The target is a DUF2116 family Zn-ribbon domain-containing protein, possibly a single domain of it.

Target sequence: MSTEERTCLECDTPLRGRMDQKFCSDQCRNSYHNRMNSDANKLMRNINNALRKNRRILAELNPDGKARVRRDVLARKGFNFNYYTNIYQTKSGTTYYFCYDQGYIISDEKYFTLVKKEEYID

Starting antibody Fv, numbered sequentially along each chain: VH: EVKLVESGGDLVKPGGSLKLSCAASGFTFSDYGMSWVRQTPDKRLEWVATIDYDGDDTYYPDSVKGRFTISRDNAKNTLYLQIDSLKSEDTAIYFCARLYTMTYIAYWGQGTSVTVSS VL: DIVMTQSPATLSVTPGDRVSLSCRASQTIEDWLHWYQQKSHESPRLLIKFASTLQSGIPSRFSGSGSGSDFTLSINSVEPEDVGVYYCQNSDSLLQTFGGGTKLEIK

Predicted starting complex, target first:
């Protein structure tokens, strides 16, 4: 065989079947997909943990459902400003950021306004 | 028990200066924003200054900006208001106020009286 | 600045009456509105926060309503100890403003 060989995506064993065959065995196919699914699950779990921590921090700082807090207070508690579940933009240009039912607006350079999304919870 | 005790009110002449103090106890002073609110003889309430919990930011209405300076000493649990270029309309009872989350006033002091008279 | 307008200036009532005190903002402040009571020779105290939430320790005869620019403090059965001046306060920004007050008197 002086030409290119098709090989298993998991173990590199030469393939001898249909031209669309990607794995030499069911075991290799299952191992490949299990590994890919495990990496995806780790990513989703890490993001979900950051979002849950963010929600907890917002809820602790906002027992009344409205509050005005400094950004550095959020930062000291370990708030991750890169993660939110959704945003809502008003017609006037105000952007609400939500970590589930706990939300905030950036009121100015230093202060966040915290809010609670009553309709989202039902 | 939250306690706010103002002092330093006096009878002063127009153009003079005065420094008010508010001694705070019964809570962690450095956790809270603070305000000064005055009550004029006609019983109106006027907000005159706010300071955040670490003293980095201060806020004033236009009517007193440039004449009033709010400050705090978190090591001494004390809030201050420096009043310069006093005018007759500054005659009032001055209250120290503890804010909740830079919003409503949860606690008020008993007030200290300032009278500006020639 | 947001102007807060209270009416009436004075309200004379009989014990047991239901009363309503009005507060109007010059622009919308959503529900960033608080109510205070000041009895004679006392400091103000918080009654209602965020338009409608009763402060702990305040009698249930007090209630607040409204949002946007029109707000109402209600006392469903006035008692003699309710005599005093009632103020609304805007906190929609870090700049605070008070209404002119409504004096409640007993006939």
């Amino acid at each position: 065989m002086s030409t290119e060989e098709r090989t298993c995506l998991e173990c590199d064993t030469p393939l001898r079947g249909r031209m669309d065959q990607k794995f030499c065995s069911d075991q290799c196919r299952n191992s490949y997909h299990n590994r890919m699914n495990s990496d995806a699950n780790k990513l989703m779990r890490n993001i979900n943990n950051a979002l849950r921590k963010n929600r907890r921090i917002l809820a602790e700082l906002n027992p009344d459902g409205k509050a005005r807090v400094r950004r550095d207070v959020l930062a000291r508690k370990g708030f991750n400003f890169n993660y939110y579940t959704n945003i809502y933009q008003t017609k006037s240009g105000t952007t609400y950021y939500f970590c589930y039912d706990q939300g905030y607006i950036i009121s100015d350079e230093k202060y966040f306004t915290l809010v609670k999304k009553e309709e989202y919870i039902d | 028990e939250v306690k706010l005790v103002e002092s330093g009110g006096d009878l002063v002449k127009p153009g003079g200066s005065l420094k008010l103090s508010c001694a705070a106890s019964g809570f962690t002073f450095s956790d809270y924003g603070m305000s000064w609110v005055r009550q004029t003889p006609d019983k109106r309430l006027e907000w005159v200054a706010t300071i955040d919990y670490d003293g980095d930011d201060t806020y004033y209405p236009d009517s007193v900006k440039g004449r009033f300076t709010i400050s705090r000493d978190n090591a001494k649990n004390t809030l201050y208001l420096q009043i310069d270029s006093l005018k007759s309309e500054d005659t009032a009872i001055y209250f120290c106020a503890r804010l909740y989350t830079m919003t409503y006033i949860a606690y008020w002091g008993q007030g200290t009286s300032v009278t500006v008279s020639s | 600045d947001i102007v807060m307008t209270q009416s009436p200036a004075t309200l004379s009532v009989t014990p047991g009456d239901r009363v309503s005190l009005s507060c109007r903002a010059s622009q919308t402040i959503e529900d960033w509105l608080h109510w205070y009571q000041q009895k004679s020779h006392e400091s103000p105290r918080l009654l209602i926060k965020f338009a409608s939430t009763l402060q702990s320790g305040i009698p249930s005869r007090f209630s607040g309503s409204g949002s946007g620019s029109d707000f109402t403090l209600s006392i469903n059965s006035v008692e003699p100890e309710d005599v005093g001046v009632y103020y609304c306060q805007n906190s929609d920004s870090l700049l605070q403003t008070f209404g002119g007050g409504t004096k409640l008197e007993i006939k």

All structures and effects on binding described here are computed predictions, not measured results.

Design 1 introduced heavy-chain T101E + light-chain D31Y, and predicted binding was greatly reduced relative to the starting Fv, which remained the template (the best design so far). Heavy-chain T101, in CDR-H3, had packed against target A67 and shared a backbone hydrogen bond with target R68. Light-chain D31 had formed a salt bridge with target K66, which tyrosine cannot do. No reliable pose emerged to show which change mattered.

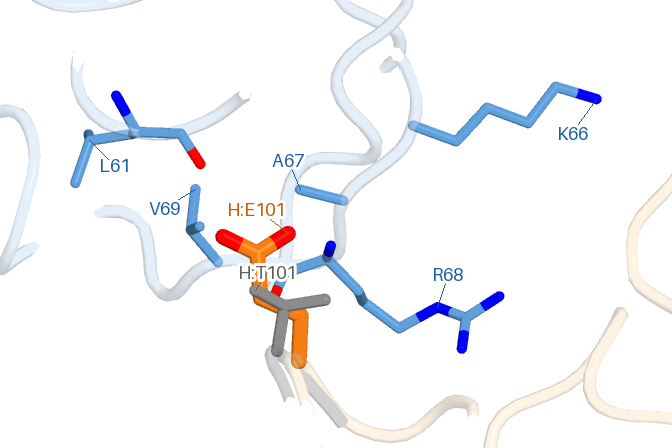
Heavy-chain T101E overlaid on the template pose near target A67 and R68, with the old side chain gray, the new one orange and target residues blue. These views use one predicted model apiece and draw its polar contacts as dashes; a bond that most other predictions lack is treated as absent in the text.

Design 2, heavy-chain T101F + Y104R with light-chain F50R, also sharply reduced predicted binding. Heavy-chain Y104 had hydrogen-bonded to target D64, and light-chain F50 had rested against target D64 and K66. Arginine might complement the aspartate but repel the lysine, although the complex was too uncertain to tell.

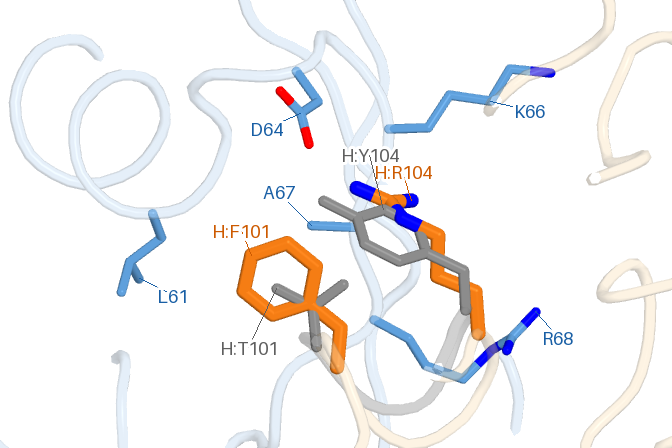
Heavy-chain T101F + Y104R overlaid on the template pose near target D64, A67 and R68.

With light-chain S91Y + D92S + L94W in design 3, predicted binding was greatly improved. These CDR-L3 positions kept their partners: 91 and 92 hydrogen-bonded to target R68 through their backbones, and 94 packed against target R68 and Y111. Tryptophan's broad ring plausibly covered those side chains better than leucine, though no mutation was tested alone. Heavy-chain T103 gained contact with target A67, while heavy-chain M102 lost contact with target Y111. This design became the template.

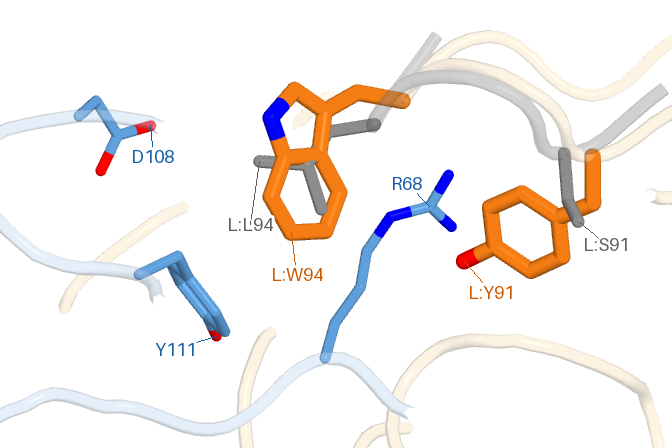
Light-chain L94W + S91Y beside target R68, D108 and Y111.

Design 4 carried heavy-chain D52S + D57N + Y104F and showed a large reduction in predicted binding. The two CDR-H2 aspartates had formed salt bridges, D52 with target R70 and D57 with target K110. Serine only packed against target Y111, asparagine made marginal contact, and phenylalanine lacked the hydroxyl that had bonded to target D64. These losses probably outweighed a new hydrogen bond between light-chain W94 and target D108.

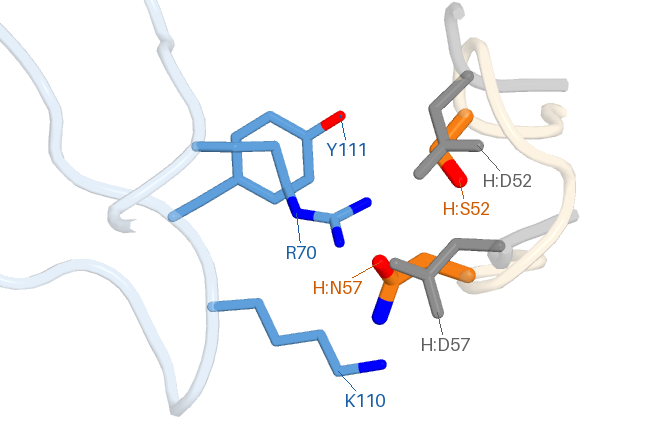
Heavy-chain D57N + D52S near target R70, K110 and Y111.

In design 5, light-chain K49R + Y91D + S92Q, predicted binding was strongly reduced. Framework position 49 retained its salt bridge with target D64. Positions 91 and 92 kept their backbone bonds to target R68, and D91 even added a salt bridge to it. Apart from lost packing between heavy-chain Y104 and target D64, the contacts offered little explanation.

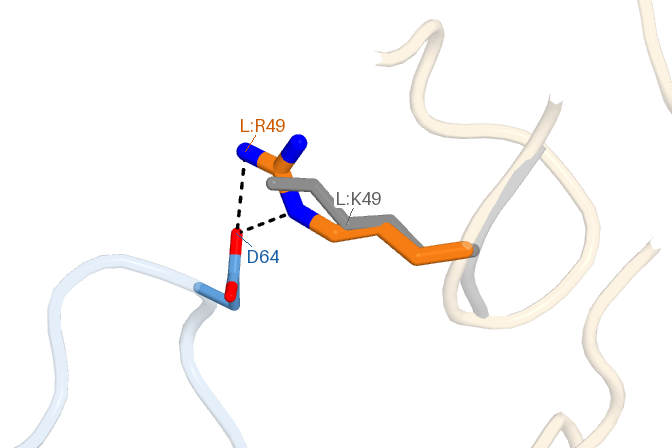
Light-chain K49R beside target D64.

Heavy-chain Y53V + D57P with light-chain F50A, design 6, reduced predicted binding by a wide margin. Heavy-chain Y53 had packed against target R70 and V73 and hydrogen-bonded to target D72 and R76, whereas valine reached only R70. Proline gave up the salt bridge to target K110, alanine scarcely grazed target D64, and heavy-chain D56 lost its pairing with target R70. The smaller, uncharged replacements apparently left too little of the surface engaged.

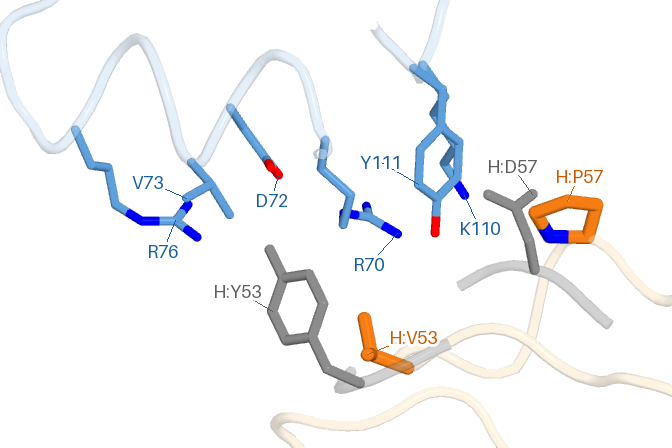
Heavy-chain Y53V + D57P near target R70, V73 and K110.

Design 7 combined heavy-chain T101P + T103Y with light-chain S92L, and predicted binding was much reduced. Both threonines had lain against target A67, and light-chain S92 had bonded to target R68. Proline lacks a backbone NH and restricts loop shape, so it may have disturbed the backbone pairing with target R68. Without a dependable pose, this remained conjecture.

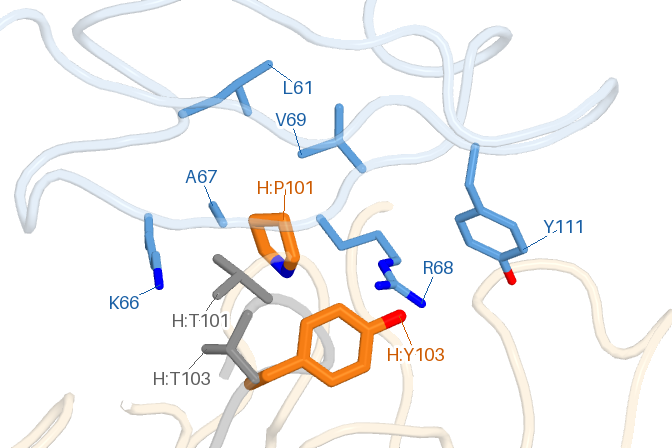
Heavy-chain T101P + T103Y near target A67 and R68.

Predicted binding was reduced in design 8, heavy-chain Y53W + T101Q + Y104H. Glutamine preserved the threonine's contacts and added a hydrogen bond to the backbone of target L61. However, tryptophan kept only the packing on target R70, and histidine no longer held target D64, which heavy-chain Y100 took up instead. Light-chain E30 also lost a salt bridge with target K66. The new bonds seemingly did not repay these losses.

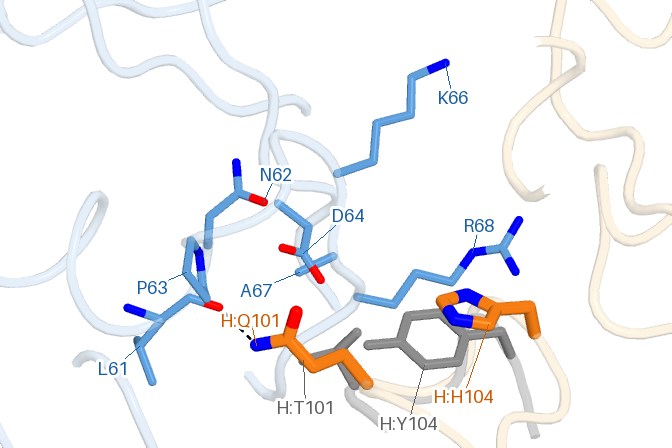
Heavy-chain T101Q + Y104H near target L61, D64 and A67.

For design 9, heavy-chain Y53V + T103G with light-chain Y91S, the reduction in predicted binding was large. All three side chains shrank, at positions that had contacted the target at R70 and V73, at A67 and at R68, respectively. Lost packing or a looser CDR-H3 could have been responsible, but the Fv could not be placed with confidence.

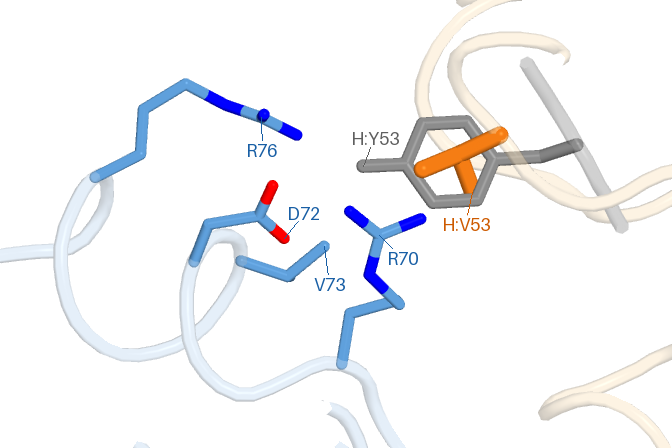
Heavy-chain Y53V near target R70, D72, V73 and R76.

Design 10 introduced heavy-chain Y53F + A106D, and predicted binding was improved. Phenylalanine retained the packing on target R70 and V73 while giving up the hydrogen bonds to target D72 and R76, suggesting that the ring mattered more than its hydroxyl. Position 106 in CDR-H3 made no persistent target contact before or after, so any effect there was presumably indirect. The contacts did not account for the gain, and both mutations passed into the new template.

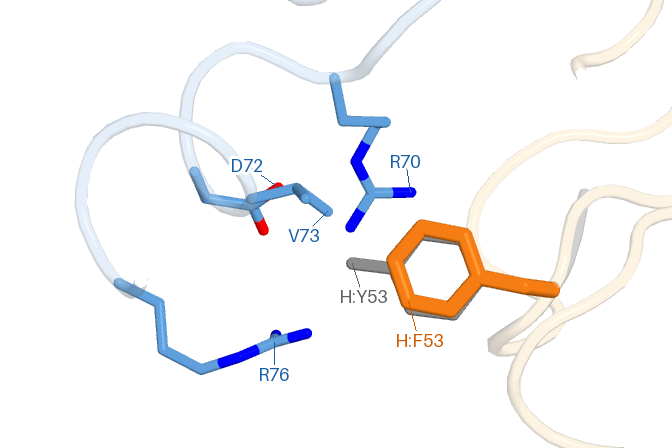
Heavy-chain Y53F beside target R70, D72, V73 and R76.

Design 11, heavy-chain F53W + Y100H with light-chain W94Y, markedly reduced predicted binding. The larger ring at heavy-chain 53 touched target V73 and R76 but left R70. Histidine traded packing on target P63 for a hydrogen bond to target D64. Light-chain Y94 failed to maintain the tryptophan's contacts with target R68 and Y111, and light-chain E30 lost its salt bridge to target K66. Aromatic residues were apparently not interchangeable across these sites.

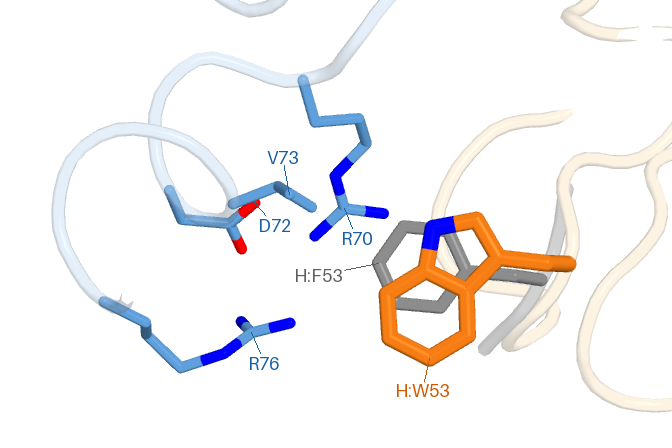
Heavy-chain F53W near target R70, V73 and R76.

Heavy-chain D54P + M102V + T103K in design 12 left predicted binding greatly reduced. D54 had paired with target R70, despite lying near the like-charged target D72. M102 had packed against target R68 and bonded to it through its backbone, and T103 had touched target A67. Removing an acid and adding a lysine may have suited this basic surface poorly, though no trustworthy pose was obtained.

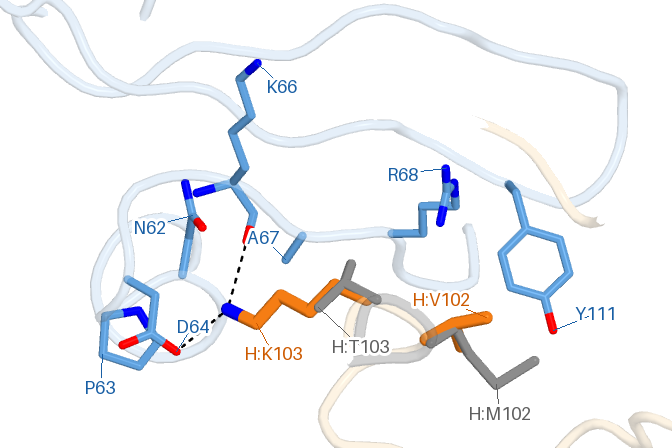
Heavy-chain T103K + M102V near target K66, A67 and R68.

With heavy-chain D52Y + Y100S and light-chain F50H, design 13 had reduced predicted binding. Tyrosine replaced the salt bridge to target R70 with a hydrogen bond to its backbone and packing on target R70 and Y111. Heavy-chain D57 gained a salt bridge to that arginine, but heavy-chain D56 and F53 lost contact with it. Serine exchanged target P63 for a bond to target D64, and histidine packed only against target K66. The rearrangement seemed to compensate only in part.

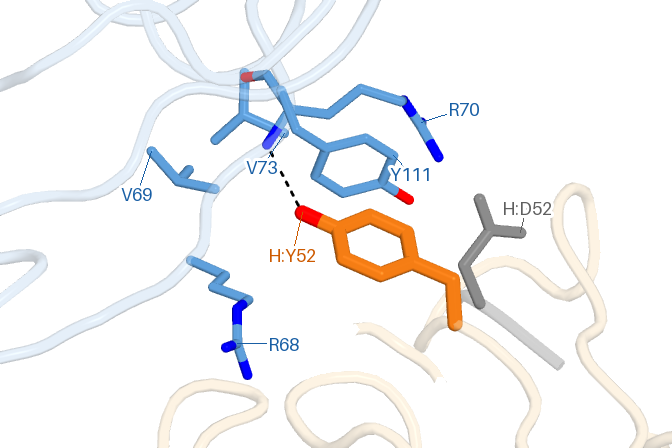
Heavy-chain D52Y beside target R70 and Y111.

Design 14, heavy-chain T101I + light-chain S92I, greatly reduced predicted binding. Both isoleucines preserved the backbone bonds to target R68, and heavy-chain I101 still packed against target A67. Only the packing of heavy-chain Y104 on target D64 disappeared, so the contacts did not explain the size of the effect.

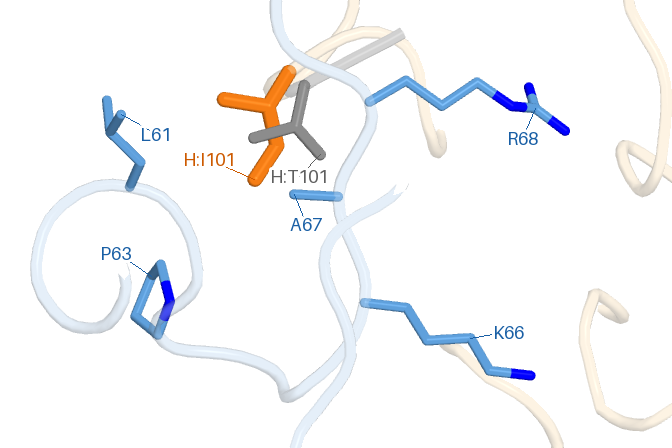
Heavy-chain T101I beside target A67 and R68.

Predicted binding was heavily reduced in design 15, heavy-chain Y100T + T103D with light-chain F50M. The mutations removed the rings that had lain against target P63, D64 and K66, and put a charge where threonine had touched target A67. Either change could have been costly, but the modelled complex was too uncertain to interpret.

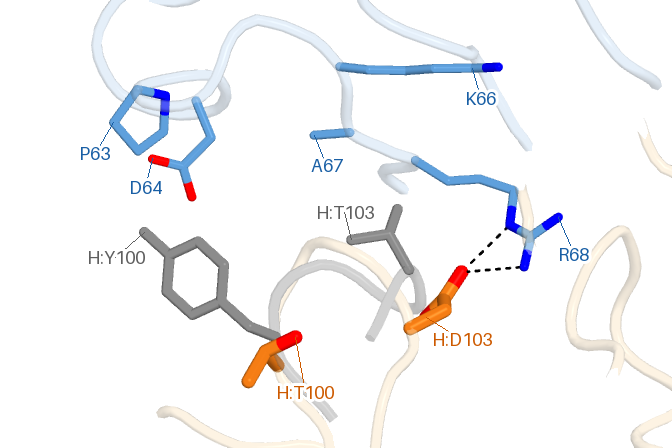
Heavy-chain T103D + Y100T near target P63, D64 and A67.

The best design overall was design 10, which carried light-chain S91Y + D92S + L94W and heavy-chain Y53F + A106D. Its interface was modelled with confidence, and its predicted binding was greatly improved over the starting Fv.

Final sequence: VH: EVKLVESGGDLVKPGGSLKLSCAASGFTFSDYGMSWVRQTPDKRLEWVATIDFDGDDTYYPDSVKGRFTISRDNAKNTLYLQIDSLKSEDTAIYFCARLYTMTYIDYWGQGTSVTVSS VL: DIVMTQSPATLSVTPGDRVSLSCRASQTIEDWLHWYQQKSHESPRLLIKFASTLQSGIPSRFSGSGSGSDFTLSINSVEPEDVGVYYCQNYSSWLQTFGGGTKLEIK

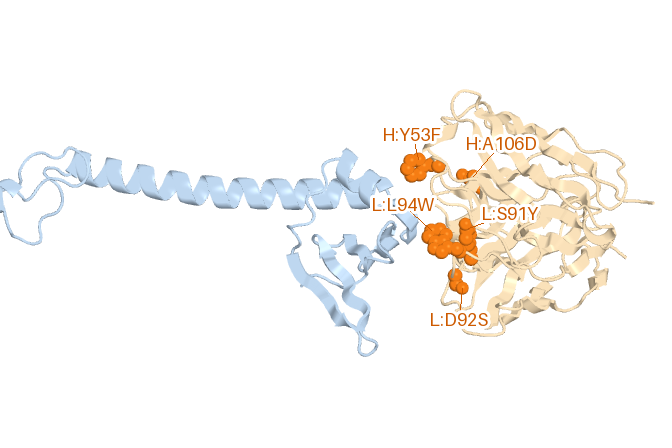
The final complex, with the target pale blue, the binder pale orange and side chains that differ from the start as orange spheres.

Taken together, the predictions favored acidic residues facing the target's basic side chains: heavy-chain D52, D54, D56 and D57 around target R70 and K110, and light-chain E30 and D31 at target K66. Target D64 was served by light-chain K49 and the hydroxyl of heavy-chain Y104. Target R68 was held by backbone bonds from heavy-chain T101 and M102 and light-chain Y91 and S92. Aromatic packing completed the site, with heavy-chain F53 on target R70 and V73, heavy-chain Y100 on target P63, light-chain W32 and F50 on target K66, and light-chain W94 on target R68 and Y111.

The predictions disfavored neutralizing the CDR-H2 acids, trimming the aromatic residues, placing valine or tryptophan at heavy-chain 53, and replacing heavy-chain T101 or T103 beside target A67. An added salt bridge or hydrogen bond did not by itself ensure better predicted binding. Because every design changed several residues, these preferences were better supported for combinations than for any single position.